# Tuning an antibody interface against LpqH

The starting design is an antibody Fv that sits across several strands and loops of LpqH, a lipoprotein from Mycobacterium. All structures and binding changes described here are computer predictions, not measurements.

Target sequence: MHSRLVAGAAALWVAGGVAGCSDPATAARPAGALPAGTAEISIGGATQGKTNAVNCSTTASLTAINTGDENSGTTSSIDSADGLAVQFTEIRNVGGFTGSYWADLGPAAEVEMTGGTYLMTGSATGFKADNPSARTTETFSIRVTC

Starting design: VH: QVQLQESGPGLVKPSETLSLTCTVSGFSSSNDHRHWVRQAPGKGLEWLGVIYPNGSTFYNTPFTSRLTISVDTSKNQFSLKLSSVTAADTAVYYCARTYQLLILHWGQGTLVTVSS VL: EIVLTQSPDFQSVTPKEKVTITCRASQSIEDFLHWYQQKPDQSPKLLIKHATYLDSGIPSRFSGSGSGTDFTLTINSLEAEDAATYYCQQDLIQPYTFGQGTKLEIK

Structure prediction before any mutation:
Amino acid sequence: MHSRLVAGAAALWVAGGVAGCSDPATAARPAGALPAGTAEISIGGATQGKTNAVNCSTTASLTAINTGDENSGTTSSIDSADGLAVQFTEIRNVGGFTGSYWADLGPAAEVEMTGGTYLMTGSATGFKADNPSARTTETFSIRVTC
Amino acid sequence: QVQLQESGPGLVKPSETLSLTCTVSGFSSSNDHRHWVRQAPGKGLEWLGVIYPNGSTFYNTPFTSRLTISVDTSKNQFSLKLSSVTAADTAVYYCARTYQLLILHWGQGTLVTVSS
Amino acid sequence: EIVLTQSPDFQSVTPKEKVTITCRASQSIEDFLHWYQQKPDQSPKLLIKHATYLDSGIPSRFSGSGSGTDFTLTINSLEAEDAATYYCQQDLIQPYTFGQGTKLEIK
Repeated sequence: MHSRLVAGAAALWVAGGVAGCSDPATAARPAGALPAGTAEISIGGATQGKTNAVNCSTTASLTAINTGDENSGTTSSIDSADGLAVQFTEIRNVGGFTGSYWADLGPAAEVEMTGGTYLMTGSATGFKADNPSARTTETFSIRVTC
Repeated sequence: QVQLQESGPGLVKPSETLSLTCTVSGFSSSNDHRHWVRQAPGKGLEWLGVIYPNGSTFYNTPFTSRLTISVDTSKNQFSLKLSSVTAADTAVYYCARTYQLLILHWGQGTLVTVSS
Repeated sequence: EIVLTQSPDFQSVTPKEKVTITCRASQSIEDFLHWYQQKPDQSPKLLIKHATYLDSGIPSRFSGSGSGTDFTLTINSLEAEDAATYYCQQDLIQPYTFGQGTKLEIK
């Protein structure tokens, strides 16, 4: 976003003559940012859509983020004491997948925040509802703004 | 702080049905998988089977004709029935569940003796 | 069905010695291999999860290694309380299976 105060003058395209006037800077959310109280979840690279069912709480350096509900949704814990780190992510029947990521059980998940939106990415181990006898590992992406 | 406790008769006569109940106390999830495992005296551990949240089951091959696992969600309990028992079915029986970490969380075990 | 074969079946060991127990799977189980310790008249106790990860409260003399088909449990300096039977267990696919067990005795 490069909207200096000059750009606030709505300096848009001159009709017809301006090839790729690519953007007088405008004040917009950074790419990938979501409105407050929304989340977008992908499992195995397949988007599961957006939801407005978001609840966040912070105690000391720990932020708990819930999306969805107890039957279908996610619960994540992010520690901010020494940079952002995902402690765990529980996935409950999202895209037919139920599983979890835990920081002490494999490659660390990544988390970053841009424009107030958390993006958590990693791998969770669990099972698919249609084949619960076999364990599977799925990648996940959880984008959420409290 | 989930705790599992097996209960049922400690003595069963040959040819009868062994019946056990596992009571789960503390947090219980609708997404739990509920398992039974046994261990004959002086022998190794043997996984018997599981019941999934949707009520379907998977039984280990030797037990497919004799084993029934069921759940009573209103009582936070699940059960084992093993029909047509013989002395070979004498064992400590463990209930277990898997949740979040998907690693077995075990009950304390109960000895069942099959004897005349 | 995935068969887990432990070696040795039995070992008599002197305190302070290093003990190595192996578990071989009949096909790859990735890191879905867990180690349990069982003392007489007790439930199995989880020691190592996912091949290499020490469970909470387990002494650091225990360690696990391996992935795929070959796994090892190591006790670096055996203590008398470590006399027990040790089992590996896979949970990649049901039916879940256990190794036949390795009994350690103190000599």

Numbering runs sequentially along each chain. On the target's strands, heavy-chain N31 rests on T98, while CDR-H3 reaches E90, S100 and W102. The light chain covers target D104 and L105 in the adjoining loop. Both chains meet the target loop running from G126 to R135.

Each variant is made from the best design so far, called the parent, and compared with it.

## Around target R135

The first mutation is light-chain D91Q, in CDR-L3, where the aspartate forms a salt bridge and a backbone hydrogen bond with target R135. Predicted affinity falls sharply, and D91 stays. The variant cannot be placed reliably on the target, so its contacts are unknown. Glutamine can form hydrogen bonds but is neutral, which suggests that the negative charge facing the arginine matters.

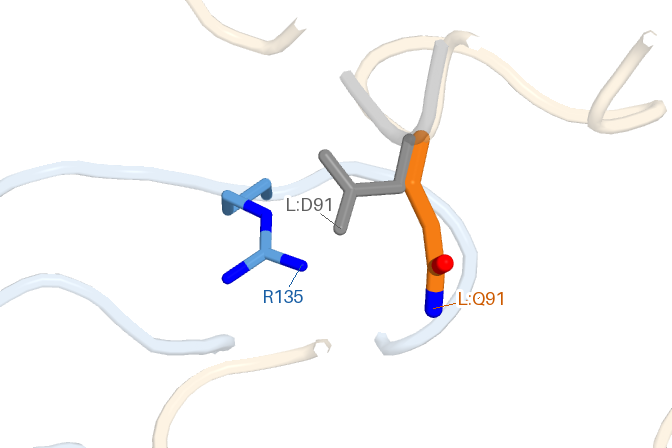
Light-chain D91Q, laid onto the parent's pose beside target R135, with the old side chain gray, the new one orange and the target blue. Throughout, dashed lines are the polar contacts of just the one model drawn; a bond that most other predictions lack is treated as absent in the text.

Heavy-chain L102M changes a CDR-H3 leucine that lies against target G126, F127 and R135 and hydrogen-bonds to R135 through its backbone. The variant scores about level with the parent and is not kept. Methionine loses G126 but preserves the other contacts, so a flexible hydrophobic side chain of similar size seems to do much the same job.

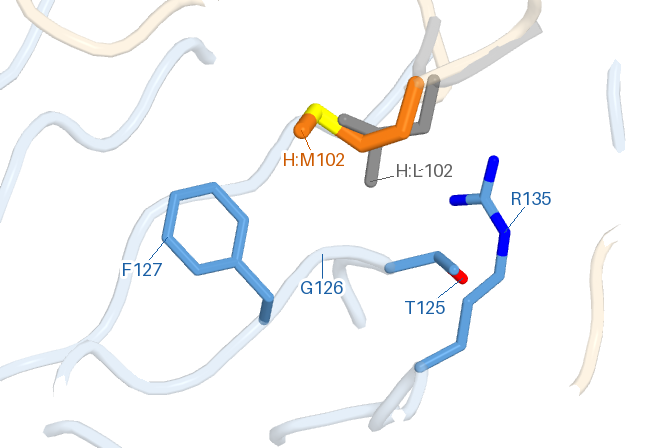
Heavy-chain L102M with target T125, G126, F127 and R135.

Light-chain D91Y puts an aromatic ring in place of the aspartate paired with target R135. This variant scores below the parent, which is retained. Tyrosine leans on the arginine, and light-chain Y96 gains a hydrogen bond to it, but these apparently do not repay the lost salt bridge. Both substitutions at position 91 point to a preference for the charge.

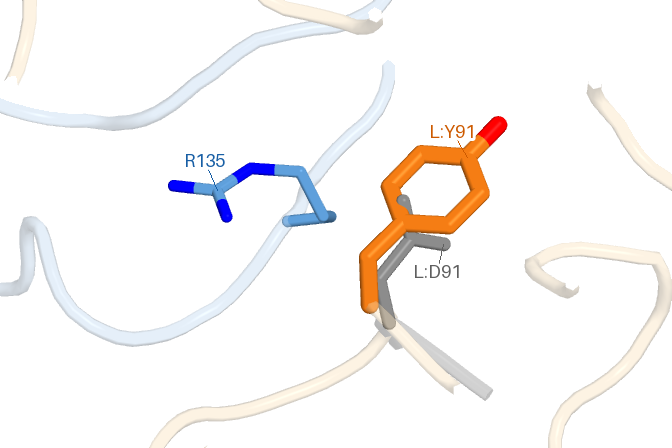
Light-chain D91Y with target R135.

Light-chain Y96Q replaces a CDR-L3 tyrosine that only grazes target R135 in the parent. The result is a steep fall in predicted affinity, and the mutation is dropped. No dependable pose emerges, and so faint a contact does not explain the loss. The ring may help shape the surrounding loops, since this position typically lies where the heavy and light chains meet.

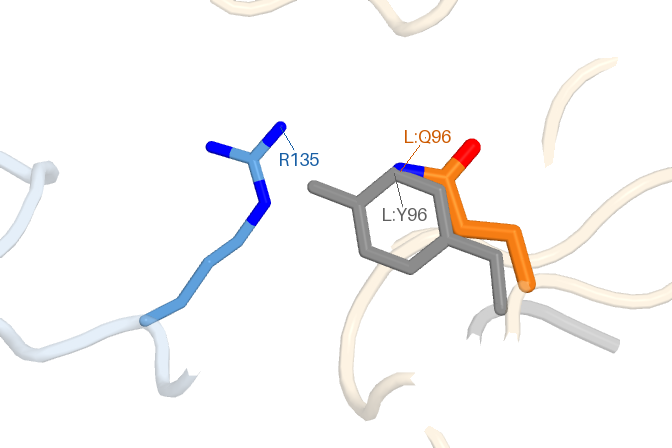
Light-chain Y96Q with target R135.

## CDR-H1, facing target T98 and F127

Heavy-chain N31I exchanges the polar asparagine resting on target T98 for a branched hydrophobic residue. Predicted affinity rises, and this variant becomes the parent. Isoleucine keeps the T98 contact and also reaches target R92. Threonine's methyl group and arginine's carbon chain both offer nonpolar surface, which isoleucine probably covers better.

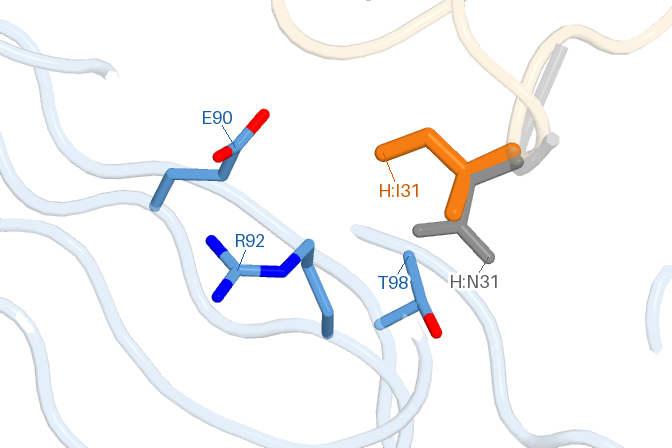
Heavy-chain N31I with target E90, R92 and T98, the earlier binder laid onto the new pose.

Two residues along, heavy-chain H33L replaces a histidine that sits against target F127. Predicted affinity is essentially unchanged, so the parent keeps its histidine. Leucine only brushes F127, and the pose shifts. Heavy-chain Y52 now meets F127 and hydrogen-bonds to the backbone of target P132, while heavy-chain Y99 settles against target W102. However, heavy-chain Q100 and L102 lose their backbone hydrogen bonds to target S100 and R135, respectively. The gains and losses may roughly cancel.

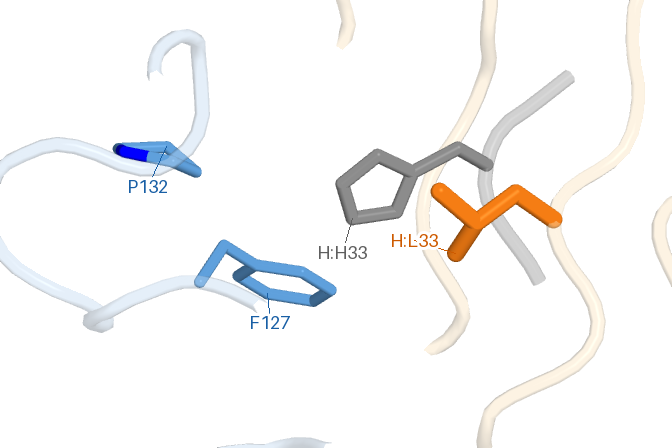
Heavy-chain H33L with target F127 and P132.

Heavy-chain H33P swaps the same histidine beside target F127 for proline. It scores far below the parent and is set aside. There is no trustworthy complex to inspect, but proline restricts the backbone and lacks an amide hydrogen. Because leucine is tolerated here, distortion of CDR-H1 is a likelier cause than the loss of histidine itself.

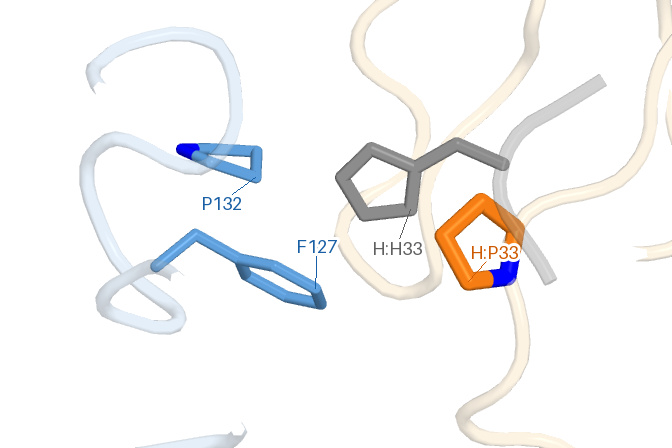
Heavy-chain H33P with target F127 and P132.

## Aromatic residues along the target's loops

Light-chain F32Q/Y96M removes two rings together. F32, in CDR-L1, lies on target T125 and R135, while Y96 skims target F127 and R135. Predicted affinity falls steeply, and neither mutation is carried forward. The binding geometry is left uncertain. Less aromatic cover around R135 is a plausible cause, but this variant cannot divide the blame between its mutations.

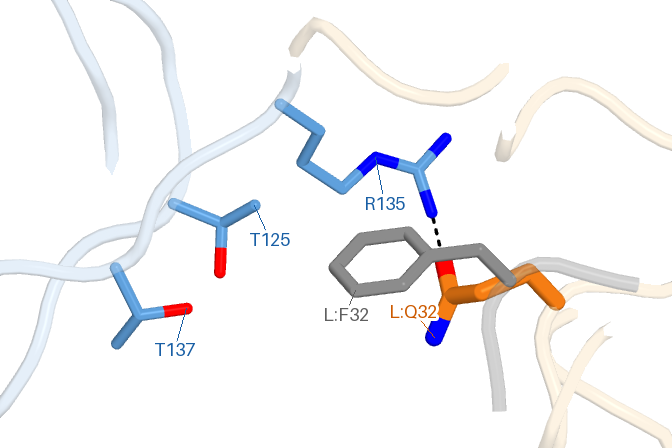
Light-chain F32Q with target T125, R135 and T137.

In CDR-H2, heavy-chain Y52L replaces the tyrosine that presses on target P132. The variant scores well below the parent, a large loss that leaves Y52 in place. Its contacts cannot be read with confidence. Aromatic faces often stack favorably on proline rings, and the smaller, branched leucine may be unable to reproduce that fit.

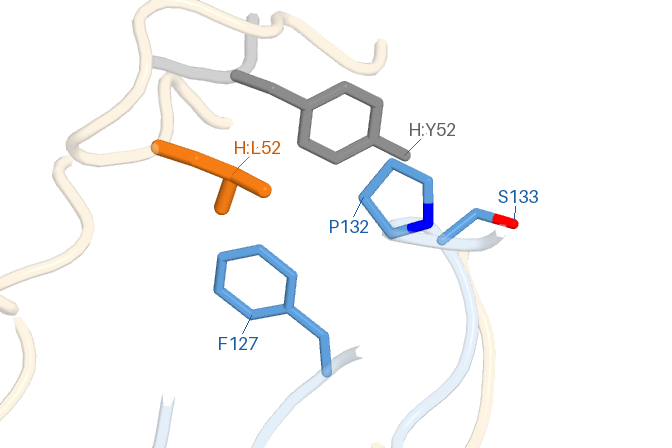
Heavy-chain Y52L with target F127, P132 and S133.

Light-chain F32T changes only the phenylalanine covering target T125 and R135. A large fall in predicted affinity follows, and the parent stands. No convincing pose is found. Threonine is probably too short to span both target residues, and it offers arginine no flat face to lie on. Replacing F32 can therefore be costly even with light-chain Y96 intact.

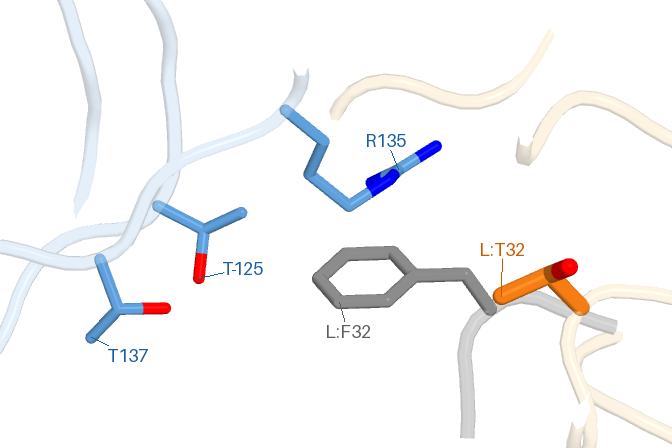
Light-chain F32T with target T125, R135 and T137.

Light-chain Y53M/Y96D alters the CDR-L2 tyrosine resting on target L105, along with the tyrosine that lightly touches target F127 and R135. Predicted affinity falls, and both tyrosines stay. M53 contacts target W102 and L105, whereas D96 finds no lasting partner on the target. The pose shifts, bringing heavy-chain F27 and S29 to target E70, and heavy-chain S30 to target N71. Backbone hydrogen bonds break between heavy-chain Q100 and target S100, and from heavy-chain L102 and light-chain L92 to target R135. These losses may outweigh the new contacts, though neither mutation's share is known.

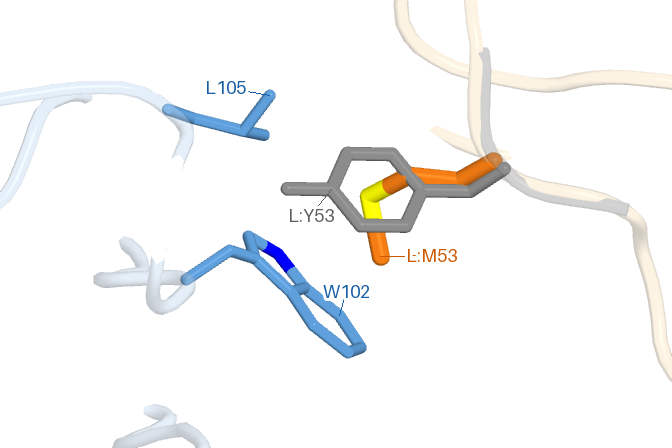
Light-chain Y53M with target W102 and L105, the earlier binder laid onto the new pose.

## The stretch from target S133 to R135

Heavy-chain F27Y/light-chain L92E combines a CDR-H1 position that has no persistent target contact with a CDR-L3 position bonded, backbone to backbone, to target R135. The pair scores far below the parent and is discarded. Y27 still has no steady partner, while E92 forms a salt bridge with R135.

In the shifted pose, heavy-chain Y52 takes over from F58 on target S133, and heavy-chain N54 meets target P132. Heavy-chain Q100 and L102 lose their backbone hydrogen bonds to the target. A second acid beside light-chain D91 may disturb the arrangement around R135, although F27Y could also contribute. A new salt bridge does not guarantee a better interface.

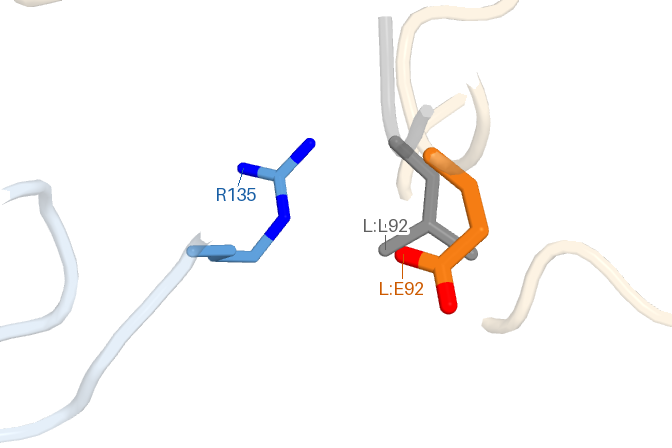
Light-chain L92E with target R135, the earlier binder laid onto the new pose.

Heavy-chain F58N puts a small polar residue where a CDR-H2 phenylalanine leans on target S133. It scores above the parent and is carried forward alongside N31I. Asparagine makes only glancing contact with S133, so the contacts do not explain the gain. Possibly a bulky hydrophobic ring is a poor neighbor for this serine.

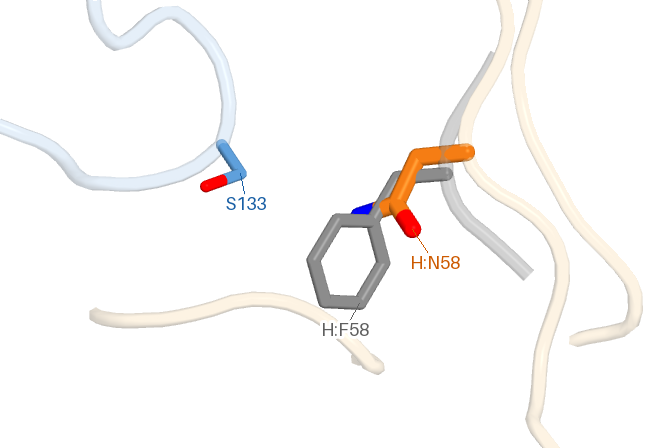
Heavy-chain F58N with target S133.

## Target F127 and the base of CDR-H3

Heavy-chain H33L/L104H changes the histidine against target F127 together with a CDR-H3 leucine that makes no regular target contact. Predicted affinity rises sharply, and both mutations are kept. L33 rests on F127, while H104 still does not engage the target.

The pose shifts so that heavy-chain S29 hydrogen-bonds to target E90, and heavy-chain Y52 meets F127 and bonds to the backbone of target P132. Heavy-chain Q100 and L102 and light-chain D91 give up their backbone hydrogen bonds to the target. Since H33L alone made little difference, H104 may help indirectly by repositioning CDR-H3. That earlier variant also lacked F58N, however, so the credit belongs to the combination.

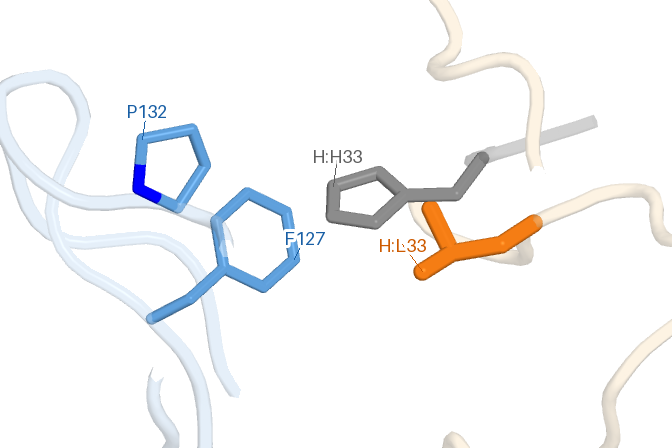
Heavy-chain H33L with target F127 and P132.

## The whole interface

The best design carries heavy-chain N31I/H33L/F58N/L104H and an unchanged light chain. It scores far above the starting design, and its interface is predicted with confidence.

Final design: VH: QVQLQESGPGLVKPSETLSLTCTVSGFSSSIDLRHWVRQAPGKGLEWLGVIYPNGSTNYNTPFTSRLTISVDTSKNQFSLKLSSVTAADTAVYYCARTYQLLIHHWGQGTLVTVSS VL: EIVLTQSPDFQSVTPKEKVTITCRASQSIEDFLHWYQQKPDQSPKLLIKHATYLDSGIPSRFSGSGSGTDFTLTINSLEAEDAATYYCQQDLIQPYTFGQGTKLEIK

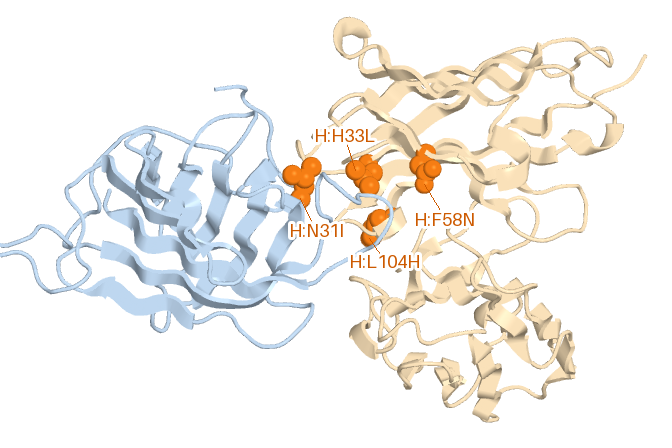
The final complex, with the target pale blue, the binder pale orange and the side chains that differ from the start as orange spheres.

Around target R135, the predictions favor an acid at light-chain 91 and aromatic rings at light-chain 32 and 96, with the backbones of light-chain L92 and Q94 bonding to target R135 and S133. Target F127 and P132 suit a tyrosine at heavy-chain 52. On the strands, a hydrophobic residue at heavy-chain 31 covers target R92 and T98, while heavy-chain Y99 and Q100 lie on target W102. Light-chain K49, H50 and Y53 surround target L105, with K49 also pairing with target D104.

The predictions also favor a small polar residue at heavy-chain 58, and leucine at heavy-chain 33 when accompanied by histidine at 104. They argue against neutralizing light-chain D91, removing the rings near target P132 and R135, placing proline at heavy-chain 33 and, less certainly, adding another acid at light-chain 92.